# Shaping a minibinder for a Streptomyces DUF3558 protein

How does a small helical protein grip a surface where charged and oily groups sit side by side? This site on the DUF3558 domain-containing protein from Streptomyces mixes arginines, glutamates and aromatic rings across its strands and loops. Covering a ring is usually favorable, but pulling water away from a neighboring charge has a cost.

Target sequence: MTTASMSTAPGQVAAQPDPAPRRPTARRLSALVVAAQLALLLTACSEPEEKRSFTPPPDLCGTPVPTASLDAVLPKSGKTLETRAQSREVGRTHCEVVVDDTLALSAFSEWKKGDSLTKVAHSNPFVDLDEHTSEDGTYVWSNRGGVRLVSCPVAEKKHPERDLFIRVLIYDKKFSDADAAKKLLLAYAKSVADSVDCKAAA

Starting binder: SKFIEFLEAFAKEHIEEARERLAQVPEGSYEAAYLFDDIEEAFKQLFILIDEAEDDPDPETRRRAAELRAVVASRMKELLARQ

Modelled complex:
Amino acid sequence: MTTASMSTAPGQVAAQPDPAPRRPTARRLSALVVAAQLALLLTACSEPEEKRSFTPPPDLCGTPVPTASLDAVLPKSGKTLETRAQSREVGRTHCEVVVDDTLALSAFSEWKKGDSLTKVAHSNPFVDLDEHTSEDGTYVWSNRGGVRLVSCPVAEKKHPERDLFIRVLIYDKKFSDADAAKKLLLAYAKSVADSVDCKAAA
Amino acid sequence: SKFIEFLEAFAKEHIEEARERLAQVPEGSYEAAYLFDDIEEAFKQLFILIDEAEDDPDPETRRRAAELRAVVASRMKELLARQ
């Protein structure tokens, strides 16, 4: 029954008193399995990999993020990367990351009145960002991004009756790692919460 | 064919909803600014789906997708010009 490692070496001759018939099926199966494993290993060595010629930036339009967190959600291939800060009204920031002229990622900071994580998570009708909910109910996420509520006491005076939502949206169709999306959401939200505009006294 | 029919209907629905939502918010408000951003974001996602239809093996589907792109682009320009 054991598909014993065929690399097990000499001394395989059992000292059996009767002429133990070779178990032809077991030995033949073991030899075939070893040969198939070796063939698979040989072909694996020559597979091409997708290549990336851009370097992930250390920030999203001036908001620092860990390079590893950003790298994990960006396309695995591509030649150019550009960040674009969108002109917006007071109380909203929007950073786009574009790889080879294709939108890959958006990050938002939004002061919204009378909103909820679920409502903000469905702002884009083509995606759902709230497949998972945190235990404390302060953020939601999916493999497309997420939304986090952030406490920003200093800036609240400038935004009466509004809450600060951080939203991340990932557009790469090949991306499906919800844990990586969550990590980026939390890192971006922490950087906003730790910023001088959010923690410093006015 | 079924995908393109769904996509045509979905795009029309999004355009109509966007107009209705914009009509319900004060000009120059936080809500208007966010709504323009949300509308544009949804159009960008819609264009990704139209790209898929333009690569369909069926030539009629490709033709309808190209026509849909032109309609959606025109409607997006009209909506965003209201900023």
């Amino acid at each position: 029954m054991t598909t014993a490692s065929m690399s097990t070496a000499p001394g395989q001759v059992a000292a059996q008193p009767d002429p133990a018939p070779r178990r032809p099926t077991a030995r033949r199966l073991s030899a075939l399995v070893v040969a198939a494993q070796l063939a698979l290993l040989l072909t694996a060595c020559s597979e091409p990999e997708e290549k990336r010629s851009f370097t992930p930036p250390p920030d999203l339009c001036g908001t620092p993020v860990p390079t590893a967190s950003l790298d994990a959600v960006l396309p695995k291939s591509g030649k150019t990367l550009e960040t674009r800060a969108q002109s917006r009204e007071v109380g909203r920031t929007h950073c786009e990351v574009v790889v080879d002229d294709t939108l890959a990622l958006s990050a938002f900071s939004e002061w919204k009145k009378g909103d909820s994580l679920t409502k903000v998570a469905h702002s884009n009708p083509f995606v759902d960002l709230d497949e998972h909910t945190s235990e404390d109910g302060t953020y939601v996420w999916s493999n497309r991004g997420g939304v986090r509520l952030v406490s920003c006491p200093v800036a609240e005076k400038k935004h009466p009756e509004r809450d600060l939502f951080i939203r991340v949206l990932i557009y790469d169709k090949k991306f499906s790692d919800a844990d990586a999306a969550k990590k980026l959401l939390l890192a971006y939200a922490k950087s906003v919460a730790d910023s001088v505009d959010c923690k410093a006294a006015a | 064919s079924k995908f393109i029919e769904f996509l045509e209907a979905f795009a029309k629905e999004h355009i109509e909803e966007a107009r209705e939502r914009l009509a319900q918010v004060p000009e120059g408000s936080y809500e208007a600014a966010y709504l323009f951003d949300d509308i544009e974001e949804a159009f960008k996602q819609l264009f990704i789906l139209i790209d898929e239809a333009e690569d369909d093996p069926d030539p009629e589907t490709r033709r309808r997708a190209a026509e849909l792109r032109a309609v959606v682009a025109s409607r997006m320009k009209e909506l965003l010009a209201r900023q």

The structures and outcomes below all come from computational prediction, not from laboratory measurement. Each trial mutates the best design so far and is compared with it. Mutations are always in the 83-residue binder, which meets the target mainly through helix 2.

## Trial 1: What does Y34Q/D37I/E41D/I48D do?

All four positions lie on helix 2. Binder Y34 hydrogen-bonds to the target backbone at G91 and W111, and D37 forms salt bridges with target R88 and R92. Binder E41 engages target N124 and R167, while I48 rests against target Y171 and K173.

Prediction: This variant is expected to be a weaker binder, so the starting design stays. It cannot be placed reliably on the target, and no single mutation can be blamed.

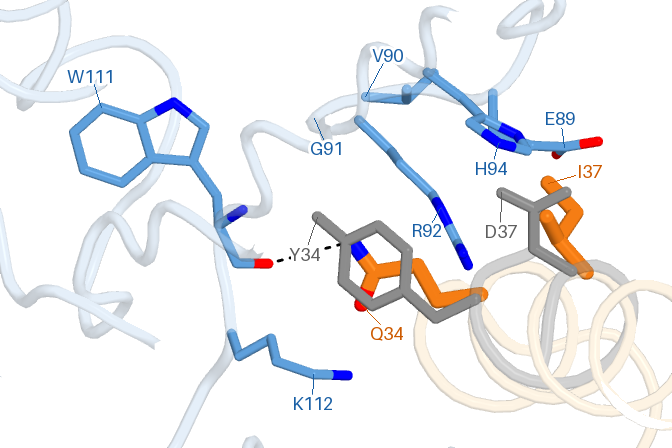
Y34Q and D37I near target G91, R92 and W111, with old side chains in gray, new ones in orange and target residues in blue. Throughout, dashed lines are the polar contacts of just the one model drawn; the text goes by what most predictions agree on, which may be fewer bonds.

## Trial 2: How does E52L compare?

Binder E52, on helix 2, forms a salt bridge with target K173.

Prediction: Binding is expected to be about the same, and E52 stays. Leucine lies against K173, so nonpolar contact with the lysine's carbon chain may make up for the lost charge pair.

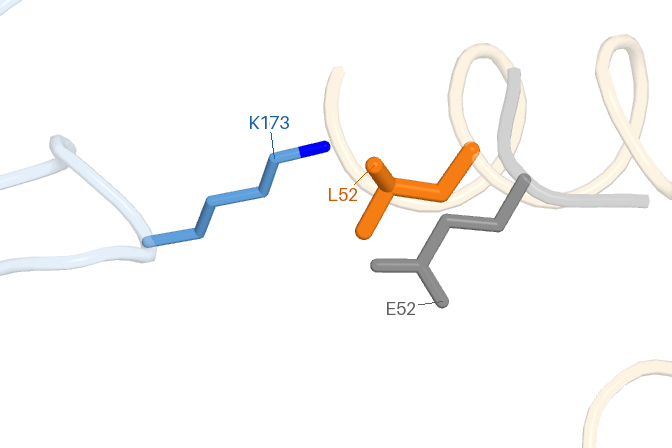
E52L beside target K173.

## Trial 3: What happens with Y30T/E41D?

Both mutations shorten helix 2 side chains. Binder Y30 touches target V90 and R162 and hydrogen-bonds to H159. Binder E41 contacts target F108 and L169 as well as its polar partners, N124 and R167.

Prediction: The result is expected to be a stronger binder and becomes the best design so far. The binder shifts, leaving T30 only grazing target V90 and bringing its H14 against target F126. D41 hydrogen-bonds to target N124 and Y171, though it sits near the like charge of E96. The shorter side chains may let the helix settle better, but their effects cannot be separated.

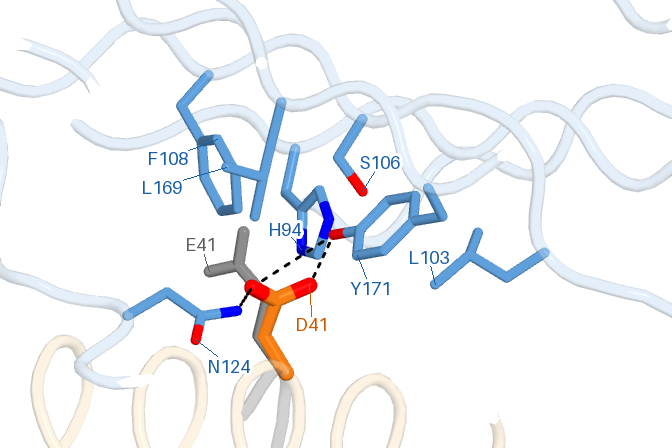
E41D near target F108, N124 and Y171, with the old binder laid onto the new pose.

## Trial 4: What does F10K change?

On helix 1, binder F10 makes nonpolar contacts with target L29, V33 and F126.

Prediction: A far stronger binder is expected, and F10K is carried forward. The pose moves again, with K10 keeping only F126 of those partners. Binder L49 also meets F126, while E52 loses its salt bridge to target K173. The new seating may be responsible, but the contacts do not readily explain so large a gain.

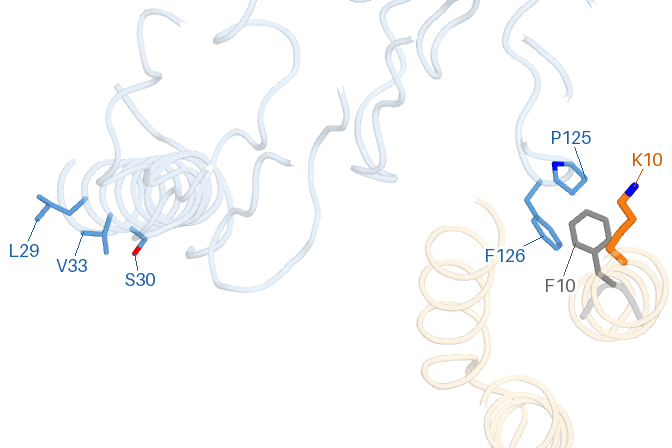
F10K with target L29, V33, P125 and F126.

## Trial 5: How does Q45S fare?

Binder Q45, on helix 2, lies against target F126, V127 and Y171.

Prediction: The serine version is expected to be a stronger binder and is kept. S45 trades those contacts for a hydrogen bond to target N124. Nearby, binder T30 gains contact with target V90, and binder E52 with target K173. A small polar group probably fits this spot more comfortably than a long one.

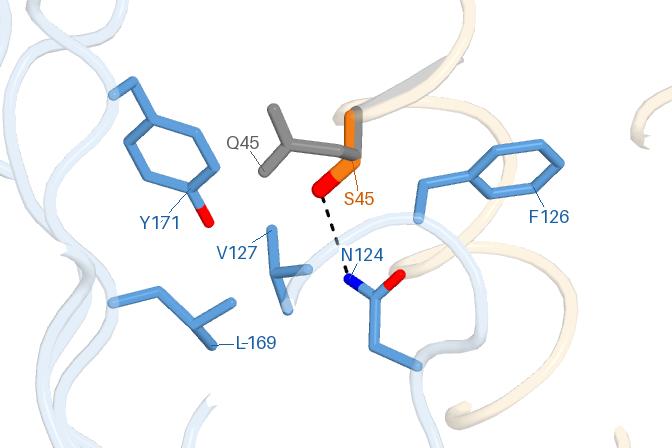
Q45S among target N124, F126, V127 and Y171.

## Trial 6: What follows from A11S/T30Y/Y34E/D37F?

Binder A11, on helix 1, only brushes target F126, and T30 touches target V90. Binder Y34 hydrogen-bonds to the target backbone at V90, G91 and W111, while D37 pairs with target R88 and R92.

Prediction: Together these are expected to give a stronger binder, and all four carry forward. S11 remains peripheral. The restored Y30 hydrogen-bonds to the backbone of target V90 and leans on R162, which also forms a salt bridge with binder E34. F37 covers target R88, V90 and R92. Arginine's flat end and carbon chain can accommodate a ring, which may offset the lost charge pairs, although no mutation can be credited alone.

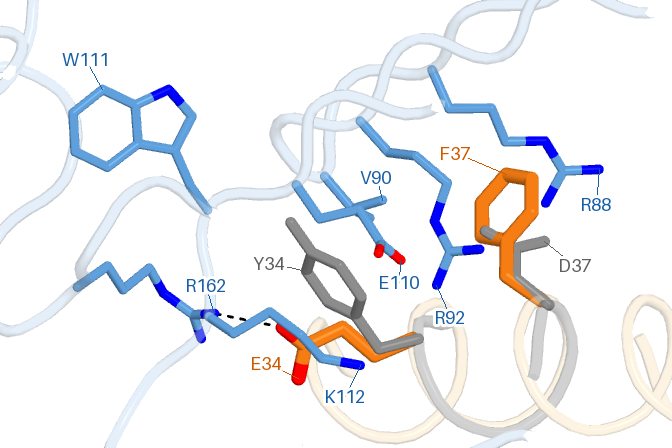
Y34E and D37F with target R88, V90, R92 and R162.

## Trial 7: What is the effect of E34K/A42L?

Binder E34 pairs with target R162. Farther along helix 2, the small A42 sits against target P125 and F126.

Prediction: This design is expected to be a far weaker binder, and both mutations are dropped. No dependable bound arrangement emerges. Lysine may be repelled by R162, leucine may crowd the target loop, or both.

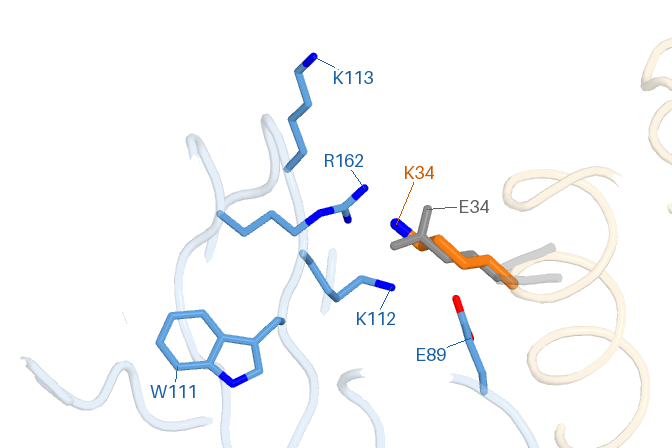
E34K near target K112, K113 and R162.

## Trial 8: How does H14E/S45T/I48H/L49Y compare?

Binder H14 and L49 both touch target F126. Binder S45 hydrogen-bonds to target N124, and I48 contacts target L103 and Y171.

Prediction: A weaker binder is expected, so none is kept. E14, T45 and Y49 all touch target F126, and T45 retains the bond to N124. H48 hydrogen-bonds to the backbone of target Y171 but leaves L103, while binder E52 ends up near the like charge of target D172. Lost nonpolar packing and repulsion could outweigh the added contacts.

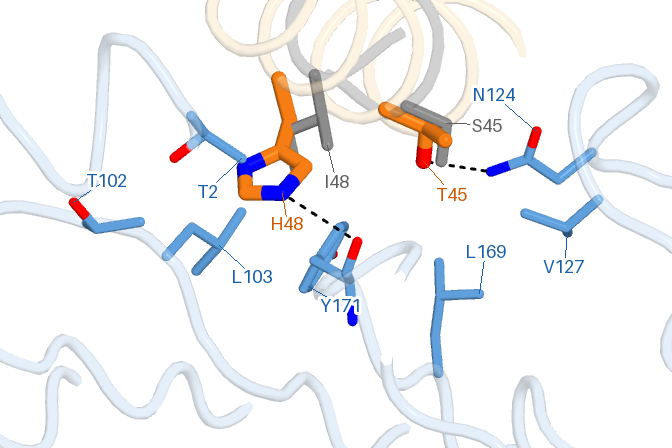
S45T and I48H with target L103, N124 and Y171.

## Trial 9: What does D41H do?

In the best design so far, binder D41 touches target F108, forms a salt bridge with R167 and makes hydrogen bonds to N124, including one from its backbone.

Prediction: With histidine, the design is expected to be a weaker binder, so D41 stays. H41 still touches target F108 and hydrogen-bonds to H94, but the links to N124 and R167 disappear. A mostly neutral ring is probably a poor substitute for the carboxylate in that network.

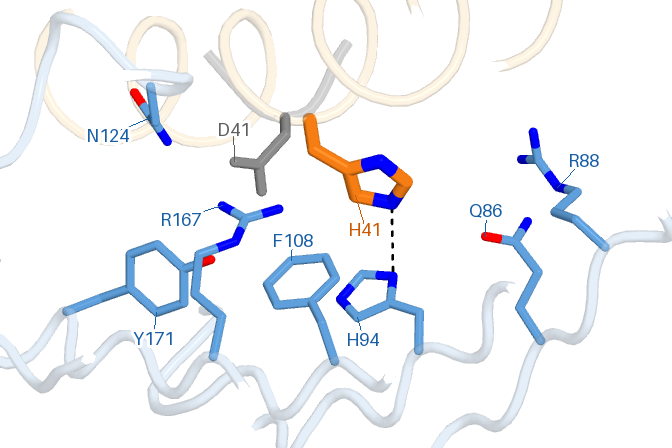
D41H among target H94, F108, N124 and R167.

## Trial 10: What happens with Y30E?

Binder Y30 rests on target V90 and R162 and hydrogen-bonds to the V90 backbone.

Prediction: Expected binding is essentially unchanged, and Y30 is retained. E30 forms a salt bridge with target R162, apparently a fair exchange for the tyrosine's interactions.

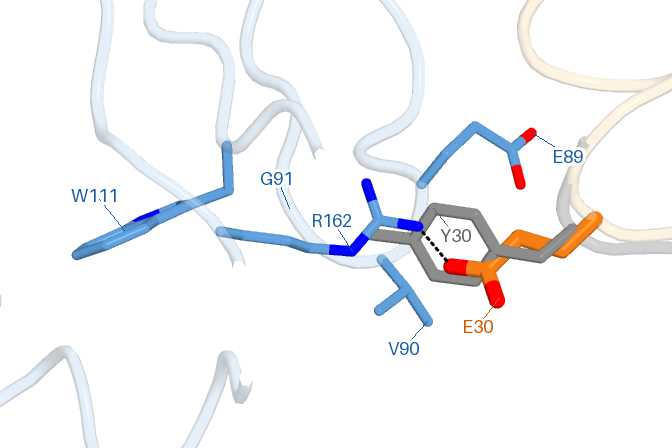
Y30E beside target V90 and R162.

## Trial 11: How does F37I fare?

The ring of binder F37 lies across target R88, V90 and R92.

Prediction: This is expected to be a comparable binder, so F37 stays. I37 keeps contact with both arginines, and the pose adjusts so that binder E34 touches target V90 and pairs with R92. An aromatic ring seems dispensable here, perhaps partly because E34 compensates.

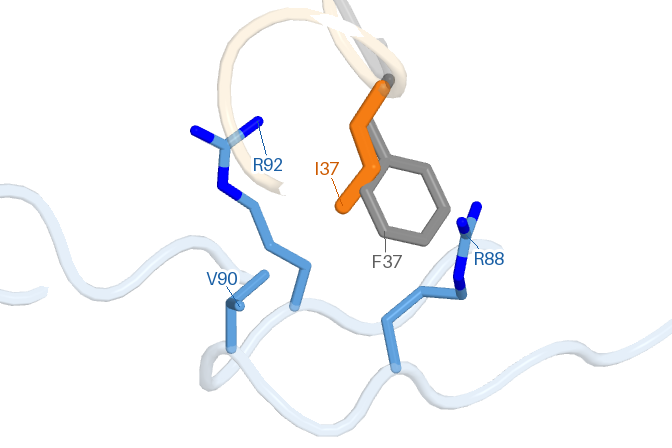
F37I with target R88, V90 and R92.

## Trial 12: What follows from S1N/Y30E/E34Q/F37I?

Binder S1, in the terminal loop, has no lasting target contact. Y30 touches target V90 and R162, E34 pairs with R162, and F37 covers target R88, V90 and R92.

Prediction: The combination is expected to be a weaker binder and is set aside. N1 stays uninvolved, E30 pairs with target R162, and I37 touches target E89 and R92. Q34 makes only glancing contacts, and binder D41 loses its backbone hydrogen bond to target N124. Since Y30E and F37I are each neutral alone, the lost charge at 34 is a plausible cause, though the mutations may also interact.

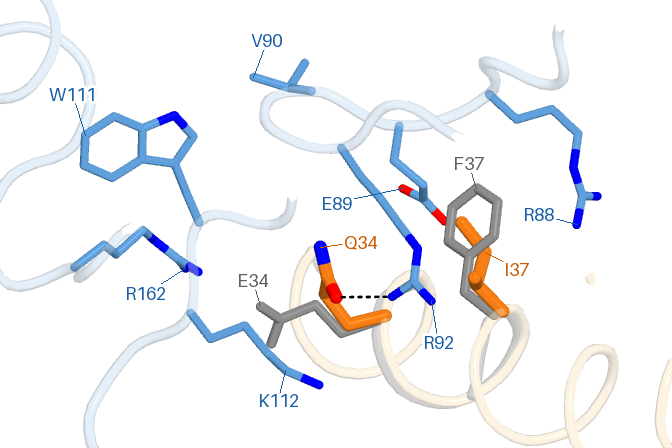
F37I and E34Q near target E89, R92 and R162.

## Trial 13: What does S45E change?

Binder S45 makes a hydrogen bond to target N124.

Prediction: Glutamate is expected to make a far weaker binder, so serine remains. E45 loses that bond and reaches target F126, V127 and Y171, much as glutamine does, adding a salt bridge to K173. Placing a longer, charged group among these largely nonpolar residues likely costs more than the bridge returns.

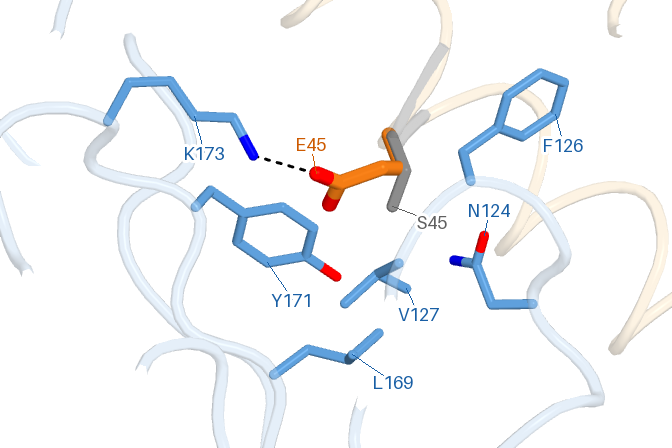
S45E with target N124, F126, V127, Y171 and K173.

## Trial 14: How does I48V compare?

Binder I48 sits against target L103 and Y171.

Prediction: Little difference in binding is expected, and I48 is kept. Valine, one carbon smaller, loses L103 but still meets Y171, which suggests that nonpolar contact with this ring is enough.

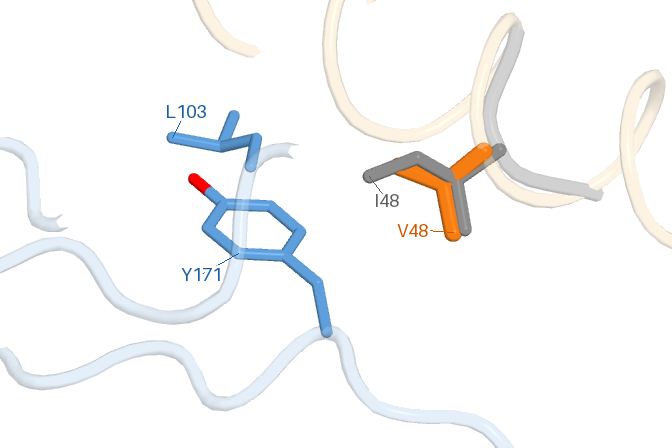
I48V beside target L103 and Y171.

## Trial 15: What is the effect of F37Y/D41F?

Binder F37 contacts target R88, V90 and R92, while D41 touches target F108 and bonds to N124 and R167.

Prediction: The double mutant is expected to be a far weaker binder and is not kept. Y37 hydrogen-bonds to target H94, and F41 nestles among target H94, S106, F108, L169 and Y171. As with D41H, position 41 loses its bonds to N124 and R167. That loss probably outweighs the extra packing, although F37Y may contribute.

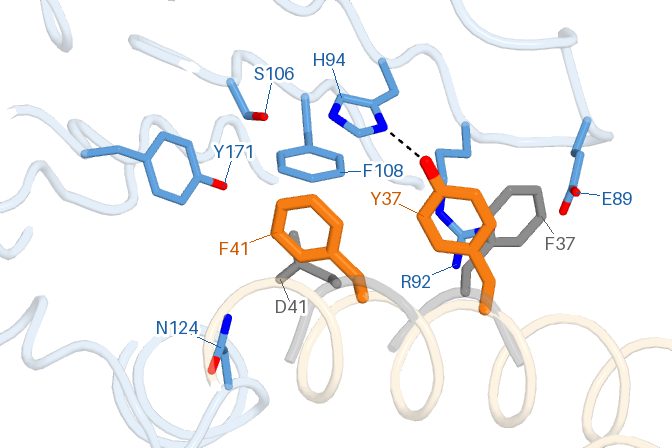
D41F and F37Y among target R92, H94, F108 and Y171.

## Trial 16: What does I48D do?

Binder I48 offers a branched hydrocarbon surface to target L103 and Y171.

Prediction: A far weaker binder is expected, and isoleucine stays. D48 only skims target Y171 and K173. It likely gives up the nonpolar contact that isoleucine and valine supply without gaining a firm partner for its charge.

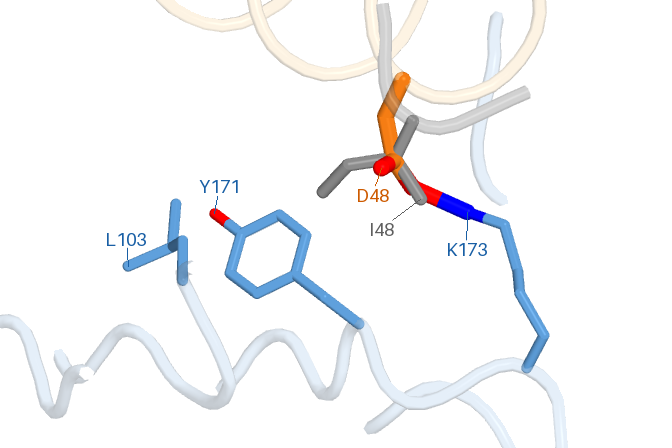
I48D near target L103, Y171 and K173.

## The overall best design

The best design comes from trial 6 and is expected to be a far stronger binder than the start, with a confidently modelled interface. It carries F10K/A11S/Y34E/D37F/E41D/Q45S, with position 30 back at tyrosine.

Final binder: SKFIEFLEAKSKEHIEEARERLAQVPEGSYEAAELFFDIEDAFKSLFILIDEAEDDPDPETRRRAAELRAVVASRMKELLARQ

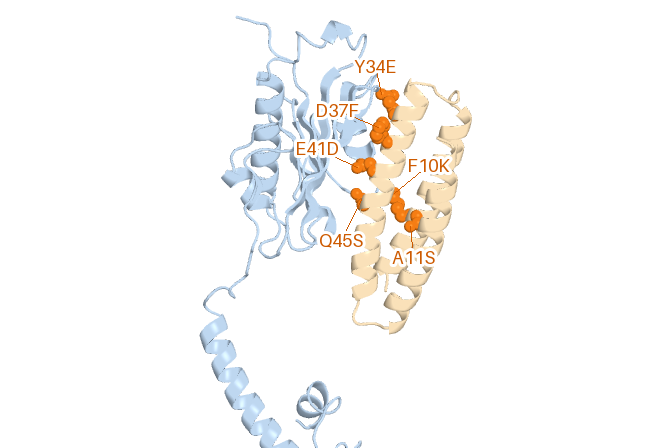
The whole final complex, with the target in pale blue, the binder in pale orange and side chains that differ from the start as orange spheres.

## What this target wants from a binder

The predictions favor short polar side chains at the center of the interface: binder D41 engaging target N124 and R167, and S45 bonding to N124. Beside them, they favor isoleucine or valine at binder position 48, against target Y171. Target F126 is surrounded by binder K10, H14, A42, L46 and L49, and lysine is much preferred to phenylalanine at 10, for unclear reasons.

Toward the target's arginine-rich patch, the favored arrangement has an acid at binder position 34 and phenylalanine or isoleucine at 37, though the evidence for 34 comes only from combined mutations. Position 30 accepts tyrosine or glutamate, and 52, tested in the starting design, accepts glutamate or leucine. Binder D38 pairs with target R92 and K112, and binder K44 with target E96, but neither is varied.

The predictions argue against rings at binder position 41, long side chains at 45, especially glutamate, and aspartate at 48. They also disfavor lysine at 34 combined with leucine at 42. At the center of this site, they favor well-matched polar bonds over extra contact.